Engineer: What is the target, and where does the binder sit?

Analyst: It is a fungal N-terminal domain-containing protein from Leotiomycetes, possibly just one domain of it. The site is mostly helical and mixes hydrophobic, polar and charged side chains.

Engineer: The target sequence is MAELGVAGSAVGIISLGIQACQGLMQYYGSWKDAPRDVAQMCKSVRNLEETLKVLKVTIKDKGVATQAETGVQNSIDACSVSIDELQGELIRVREVKGDSIWSKVHGQGRRLLYPFRESTLLKLKGIVAEIRENLSLAVDVLHL

The starting design, a 74-residue minibinder, is PPLTEEQRQRLRELRERRRQLRRDLRRLRRLRRERAAAPGGEEPQEAAVGEPIEAFLQARIAIVEAEIAAVEAA

A model of the two together, with the target as the first chain:
């Protein structure tokens, strides 16, 4: 019950995004010699995590003016669907234990497990890009 | 009073989001039960990820349900 207010606030939504990014990096980051597609996706996720952390600290520290607060909240609300999607993908990839397949990957498309499919990696990159696009307004407002 | 097309579209989006969140919660709960049933139970590292996500999903579903109710009450 207490989580309802946090889950709807800008800080709460940002915190969920940070957690999803960290979980994805933990899952995929244990893959030694990962293909370039995986490495590029992980870099995008880490950059997003870093942006979200800076935004979270900035929102907490500035105690922003009422109008700037509204713009930041609106931008984060627009992100919330995509952040929920990122979290959903984290749950879905975690259904496959990473440790059983990292050293050997079946190159046949019909046999690739969900986390390693090109379509999954593209989806994750797309979700990250959408979140970053919606964050740009919040970043701009906070630099006023 | 009939809903506008904009309101009907909003409801479709919210209901789809609710379905997605409910599916994610079921998947997470199933995964956590399976790992808790393993010898030694759910690992602390796994619990540290899963516990906050499960709580947050419940709260997000409640928010979406309230939004649906608000549009339906219009």

Analyst: Two binder helices face the site. All structures and binding outcomes here are predictions, with no measured affinity behind them. Each variant is compared with the reference, the best design so far.

Engineer: Take L21F with Q45F. Binder L21 rests against target D84, while Q45 only grazes target Q26.

Analyst: The variant is predicted to bind far worse, and no reliable pose emerges. A ring at 21 may crowd D84, but the two swaps cannot be judged separately.

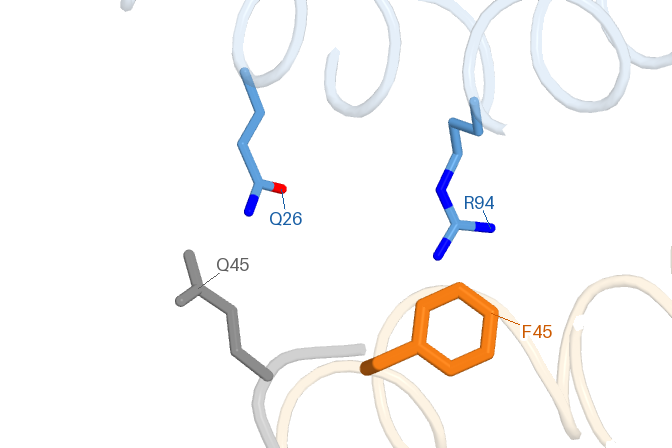
Q45F overlaid on the reference pose near target Q26 and R94, with the old side chain gray, the new one orange and target residues blue. In every panel, a dashed line is a polar contact in that particular model; the text follows the consensus of the predictions, so the two can differ.

Engineer: What about R17Y? That arginine hydrogen-bonds to target S80, lies against V81 and forms a salt bridge with D84.

Analyst: The calculation strongly disfavors it and cannot place the binder with confidence. Tyrosine gives up the charge pairing, and its long, rigid side chain may fit poorly here.

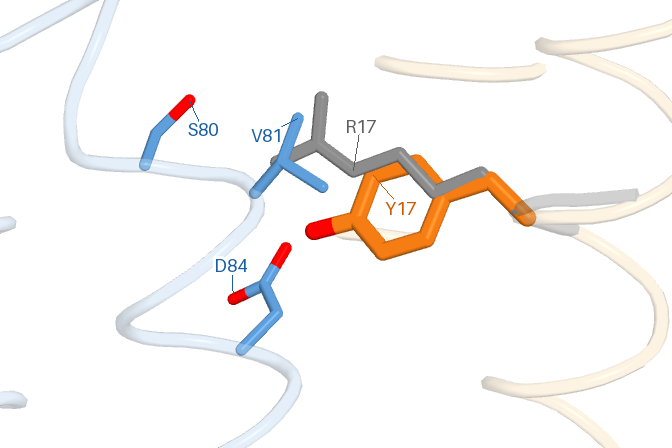
R17Y overlaid on the reference pose, with target S80, V81 and D84.

Engineer: And D24N, where the aspartate sits against target I91?

Analyst: This is predicted to bind better and becomes the reference. N24 only brushes target D84, G88 and I91, and binder I53 loses contact with target Q87, so the contacts don't explain the gain. Removing a negative charge near hydrophobic I91 and acidic D84 plausibly helps.

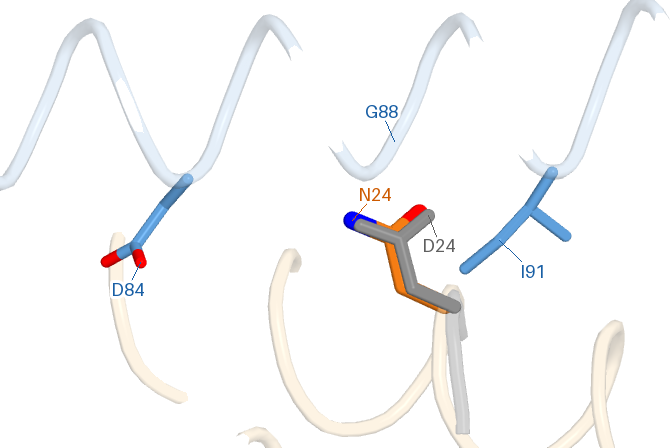
D24N beside target D84, G88 and I91.

Engineer: Suppose we combine L31R, V49I and E72A. Binder L31 and V49 both touch target R94, and E72 has no lasting contact.

Analyst: Predicted binding is much worse, with no trustworthy pose. Arginine at 31 could repel R94, though the other swaps may contribute.

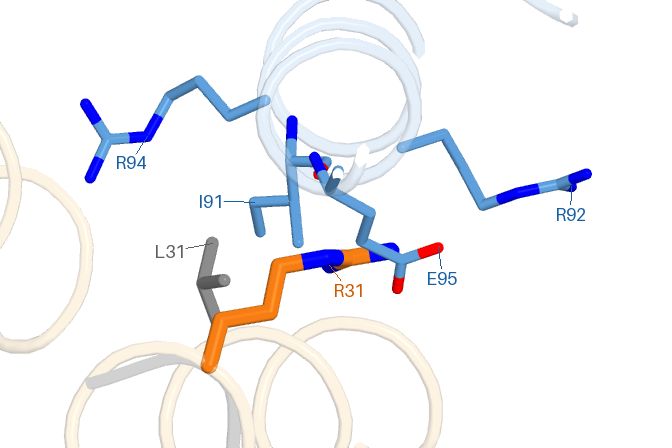
L31R overlaid on the reference pose, with target I91, R92, R94 and E95.

Engineer: How do R17H, F56Q and I63H fare? Binder R17 engages target S80, V81 and D84. F56 lies against target A7, L16 and Q87, and I63 against L4 and A7.

Analyst: The calculation favors the trio, and all three carry forward. H17 keeps the V81 contact and hydrogen-bonds to D84. Q56 stays on L16 and adds a hydrogen bond to target Q19, while H63 meets G8. Elsewhere, binder Q20 reaches target E85, N24 touches G88 and bonds to the D84 backbone, and V49 leaves R94. A better polar match may explain the gain, but no single swap can take the credit.

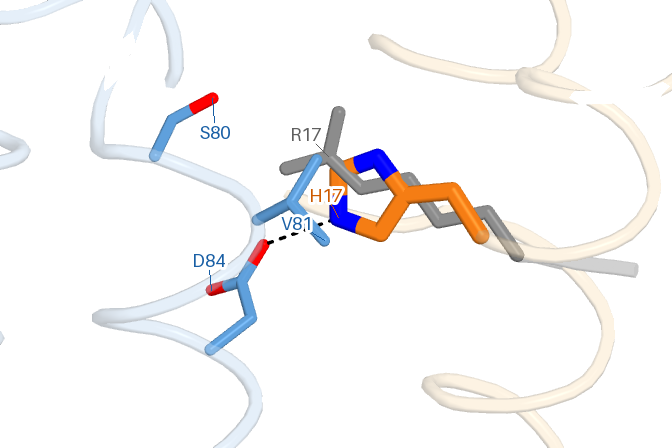
R17H beside target S80, V81 and D84.

Engineer: Consider Q20N, R30D and R60K. Binder Q20 touches target E85, and R30 forms a salt bridge with E95. R60 pairs with target D84, hydrogen-bonds to the A7 backbone and rests on A7 and L16.

Analyst: Together they are heavily disfavored by the calculation, leaving the pose uncertain. Aspartate would face acidic E95, asparagine shortens the reach at 20, and lysine lacks arginine's broad hydrogen-bonding head. Any of these could matter.

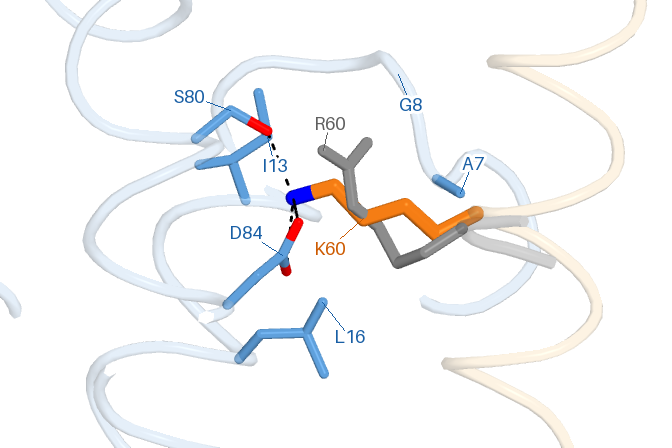
R60K with target A7, L16 and D84 among the surrounding residues.

Engineer: What happens with H17T, L28F and E46R? Binder H17 contacts target V81 and D84, L28 leans on I91, and E46 has no regular partner.

Analyst: The variant is predicted to bind much worse and has no dependable placement. Threonine may fall short of D84, or phenylalanine may crowd I91. The cause remains open.

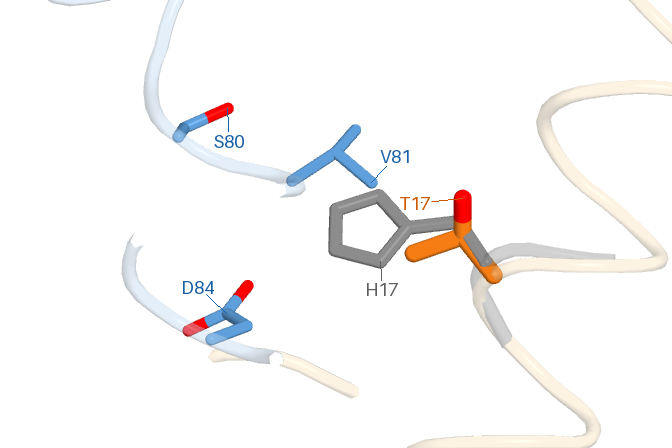
H17T overlaid on the reference pose, with target S80, V81 and D84.

Engineer: Now R27K alone. The arginine lies against target R92, despite their like charges, and makes a salt bridge with E95.

Analyst: The calculation disfavors it by a wide margin. K27 merely skims I91 and R92, the salt bridge disappears, and binder N24 loses target G88. Since the charge is unchanged, arginine's reach and flat guanidinium group probably matter.

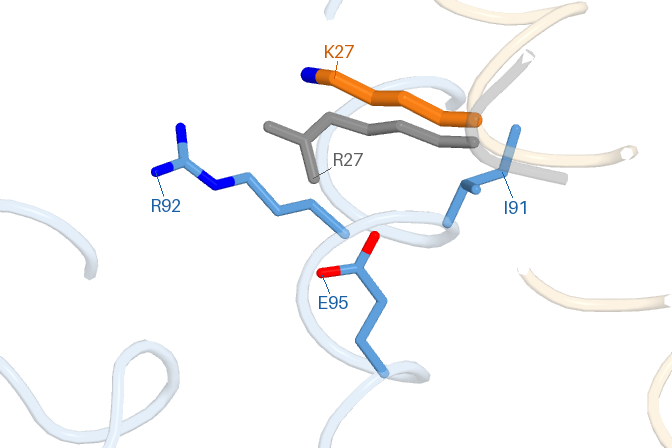
R27K beside target I91, R92 and E95.

Engineer: And L31I with P52R? Binder L31 rests on target R94, while P52 makes no consistent contact.

Analyst: That pair is predicted to bind better, so both join the reference. I31 lies against target E95, and R52 hydrogen-bonds to Q19. Binder E46 gains a salt bridge with target R94 and R27 reaches I91, although R35 moves near like-charged R94 and N24 loses G88. The new polar links may help, as may removing a proline from a helix, but neither swap is isolated.

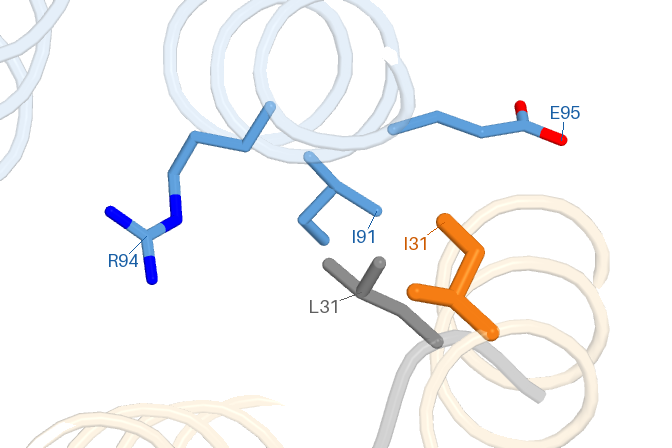
L31I beside target I91, R94 and E95.

Engineer: Take L21N, R30N and R52Y. The old residues respectively touch target D84, pair with E95 and hydrogen-bond to Q19.

Analyst: Predicted binding drops sharply, and no convincing pose remains. The variant removes a hydrophobic side chain and two positive charges, so several losses may add up.

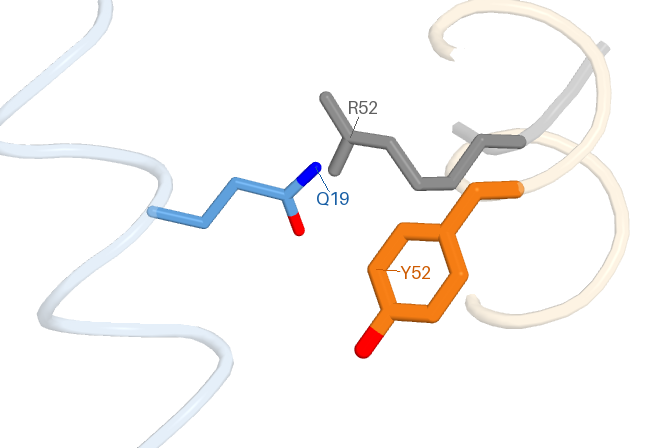
R52Y near target Q19.

Engineer: What of L21I, E46M and R60A? Binder L21 touches target D84, E46 pairs with R94, and R60 links A7, L16 and D84.

Analyst: It is predicted to bind far worse. The binder adopts a different pose, with M46 on target G88 and I91, I21 grazing D77, and A60 only skimming S9, Q73 and D77. Losing the salt bridges at 46 and 60 may release the earlier arrangement.

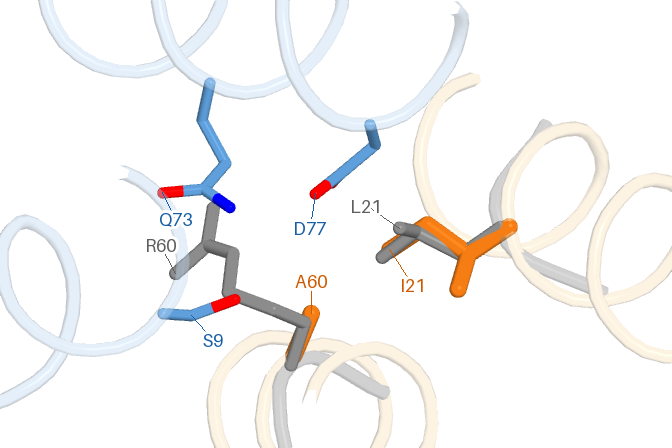
R60A and L21I, with the old binder overlaid on the new pose, near target S9, Q73 and D77.

Engineer: What does R60G do alone, given that arginine's hold on target A7, L16 and D84?

Analyst: The calculation strongly disfavors it and yields no reliable pose. Glycine removes the whole side chain and may also loosen the helix.

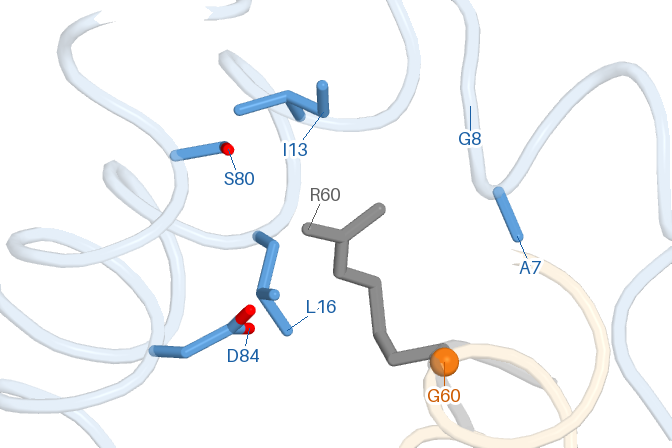
R60G overlaid on the reference pose, with target A7, L16 and D84.

Engineer: And R60A by itself, replacing the same arginine?

Analyst: This too is predicted to bind much worse. A60 has no lasting target contact, and binder H63 loses target G8. Alanine suits helices, so the missing arginine contacts are a likelier explanation than helix stability.

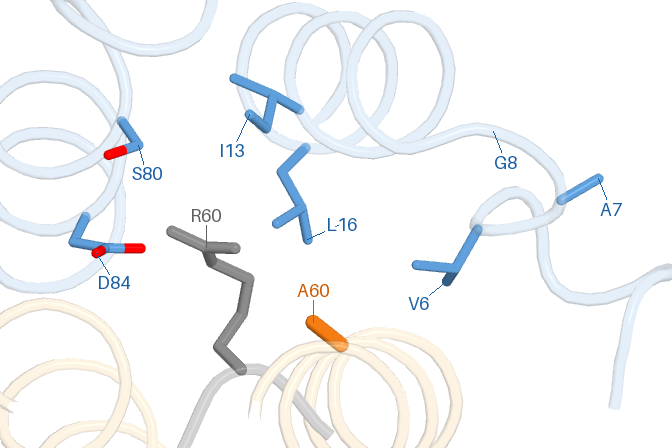
R60A with target A7, G8, L16 and D84.

Engineer: How about R60Y at that spot between target A7, L16 and D84?

Analyst: It is sharply disfavored by the calculation, with no credible placement. Bulk is apparently not enough. Arginine probably fits because it offers packing, backbone hydrogen bonding and a positive charge together.

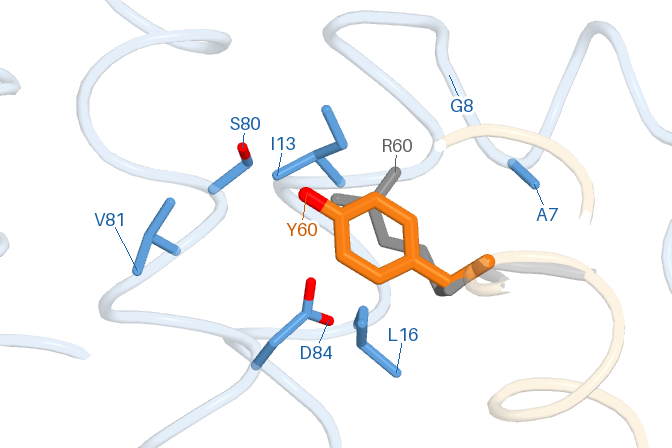
R60Y overlaid on the reference pose, with target A7, L16 and D84.

Engineer: Consider R35Y with Q56R. Binder R35 hydrogen-bonds to the backbone of target R94 and E95 and touches K97. Q56 rests on target L16 and hydrogen-bonds to Q19 and Q87.

Analyst: The pair is predicted to bind far worse, and its pose is unresolved. Tyrosine may not reproduce the backbone bonds, and arginine at 56 cannot accept hydrogen bonds as glutamine can. Either could be responsible.

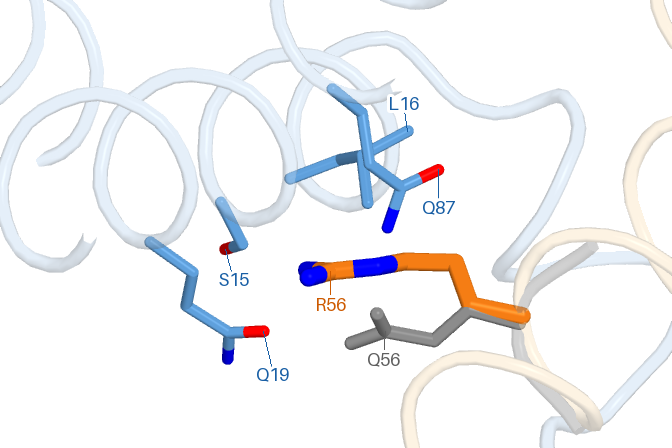
Q56R overlaid on the reference pose, with target S15, L16, Q19 and Q87.

Engineer: And A55L with Q56K? Binder A55 has no steady partner, while Q56 contacts target L16, Q19 and Q87.

Analyst: The calculation puts this well below the reference. L55 still finds no partner. K56 lies against L16 and Q19 without the hydrogen bonds, and binder R60 loses its bond to the target A7 backbone. That suggests a neutral amide suits 56, though A55L may contribute.

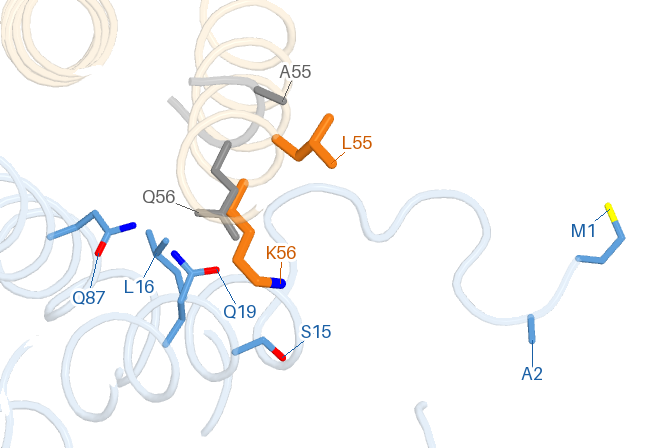
Q56K and A55L with target L16, Q19 and Q87.

Engineer: What about R30K, where the arginine forms a salt bridge with target E95?

Analyst: Predicted binding is about the same, and the reference stays. K30 only brushes E95, while binder R60 gains contact with target I13. This salt bridge appears dispensable, at least when the positive charge remains.

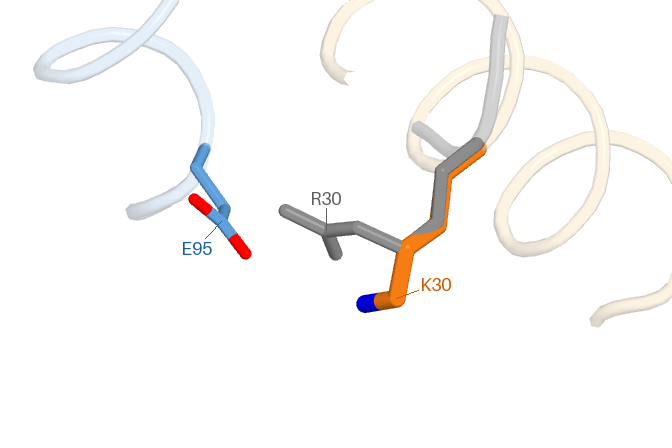
R30K near target E95.

Engineer: Which design comes out best overall?

Analyst: The one carrying R17H, D24N, L31I, P52R, F56Q and I63H. It is predicted to bind far better than the start, with a confidently modelled interface.

Its sequence is PPLTEEQRQRLRELREHRRQLRRNLRRLRRIRRERAAAPGGEEPQEAAVGERIEAQLQARIAHVEAEIAAVEAA

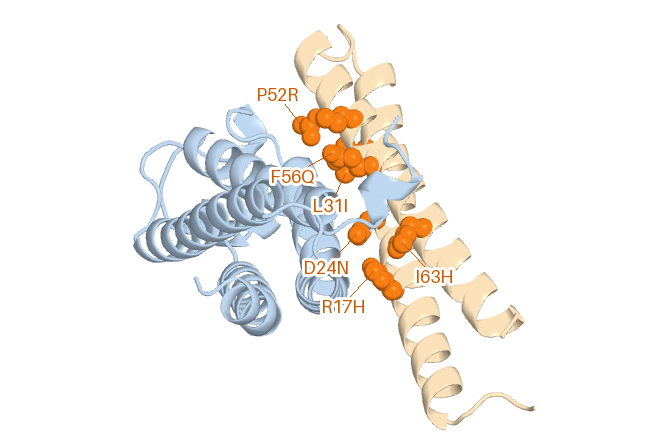
The final complex, with the target pale blue, the binder pale orange and side chains that differ from the start as orange spheres.

Engineer: So what does this target want from a binder?

Analyst: The predictions most clearly favor arginine at binder 60, linking target A7, L16 and D84, and arginine at 27, reaching E95 across I91 and R92. They also prefer neutral asparagine to aspartate at 24.

Grouped swaps give weaker support for histidine at 17 by target D84, glutamine at 56 between Q19 and Q87, arginine at 52 by Q19, isoleucine at 31 and histidine at 63. The modelled interface also keeps binder L21 on target D84, L28 and I53 on I91, and R35 and E46 at R94.

The calculation argues against tyrosine at 17, lysine at 27, and glycine, alanine or tyrosine at 60. Less certainly, it warns against a positive charge at 56 or losing the one at 30, where lysine serves about as well as arginine.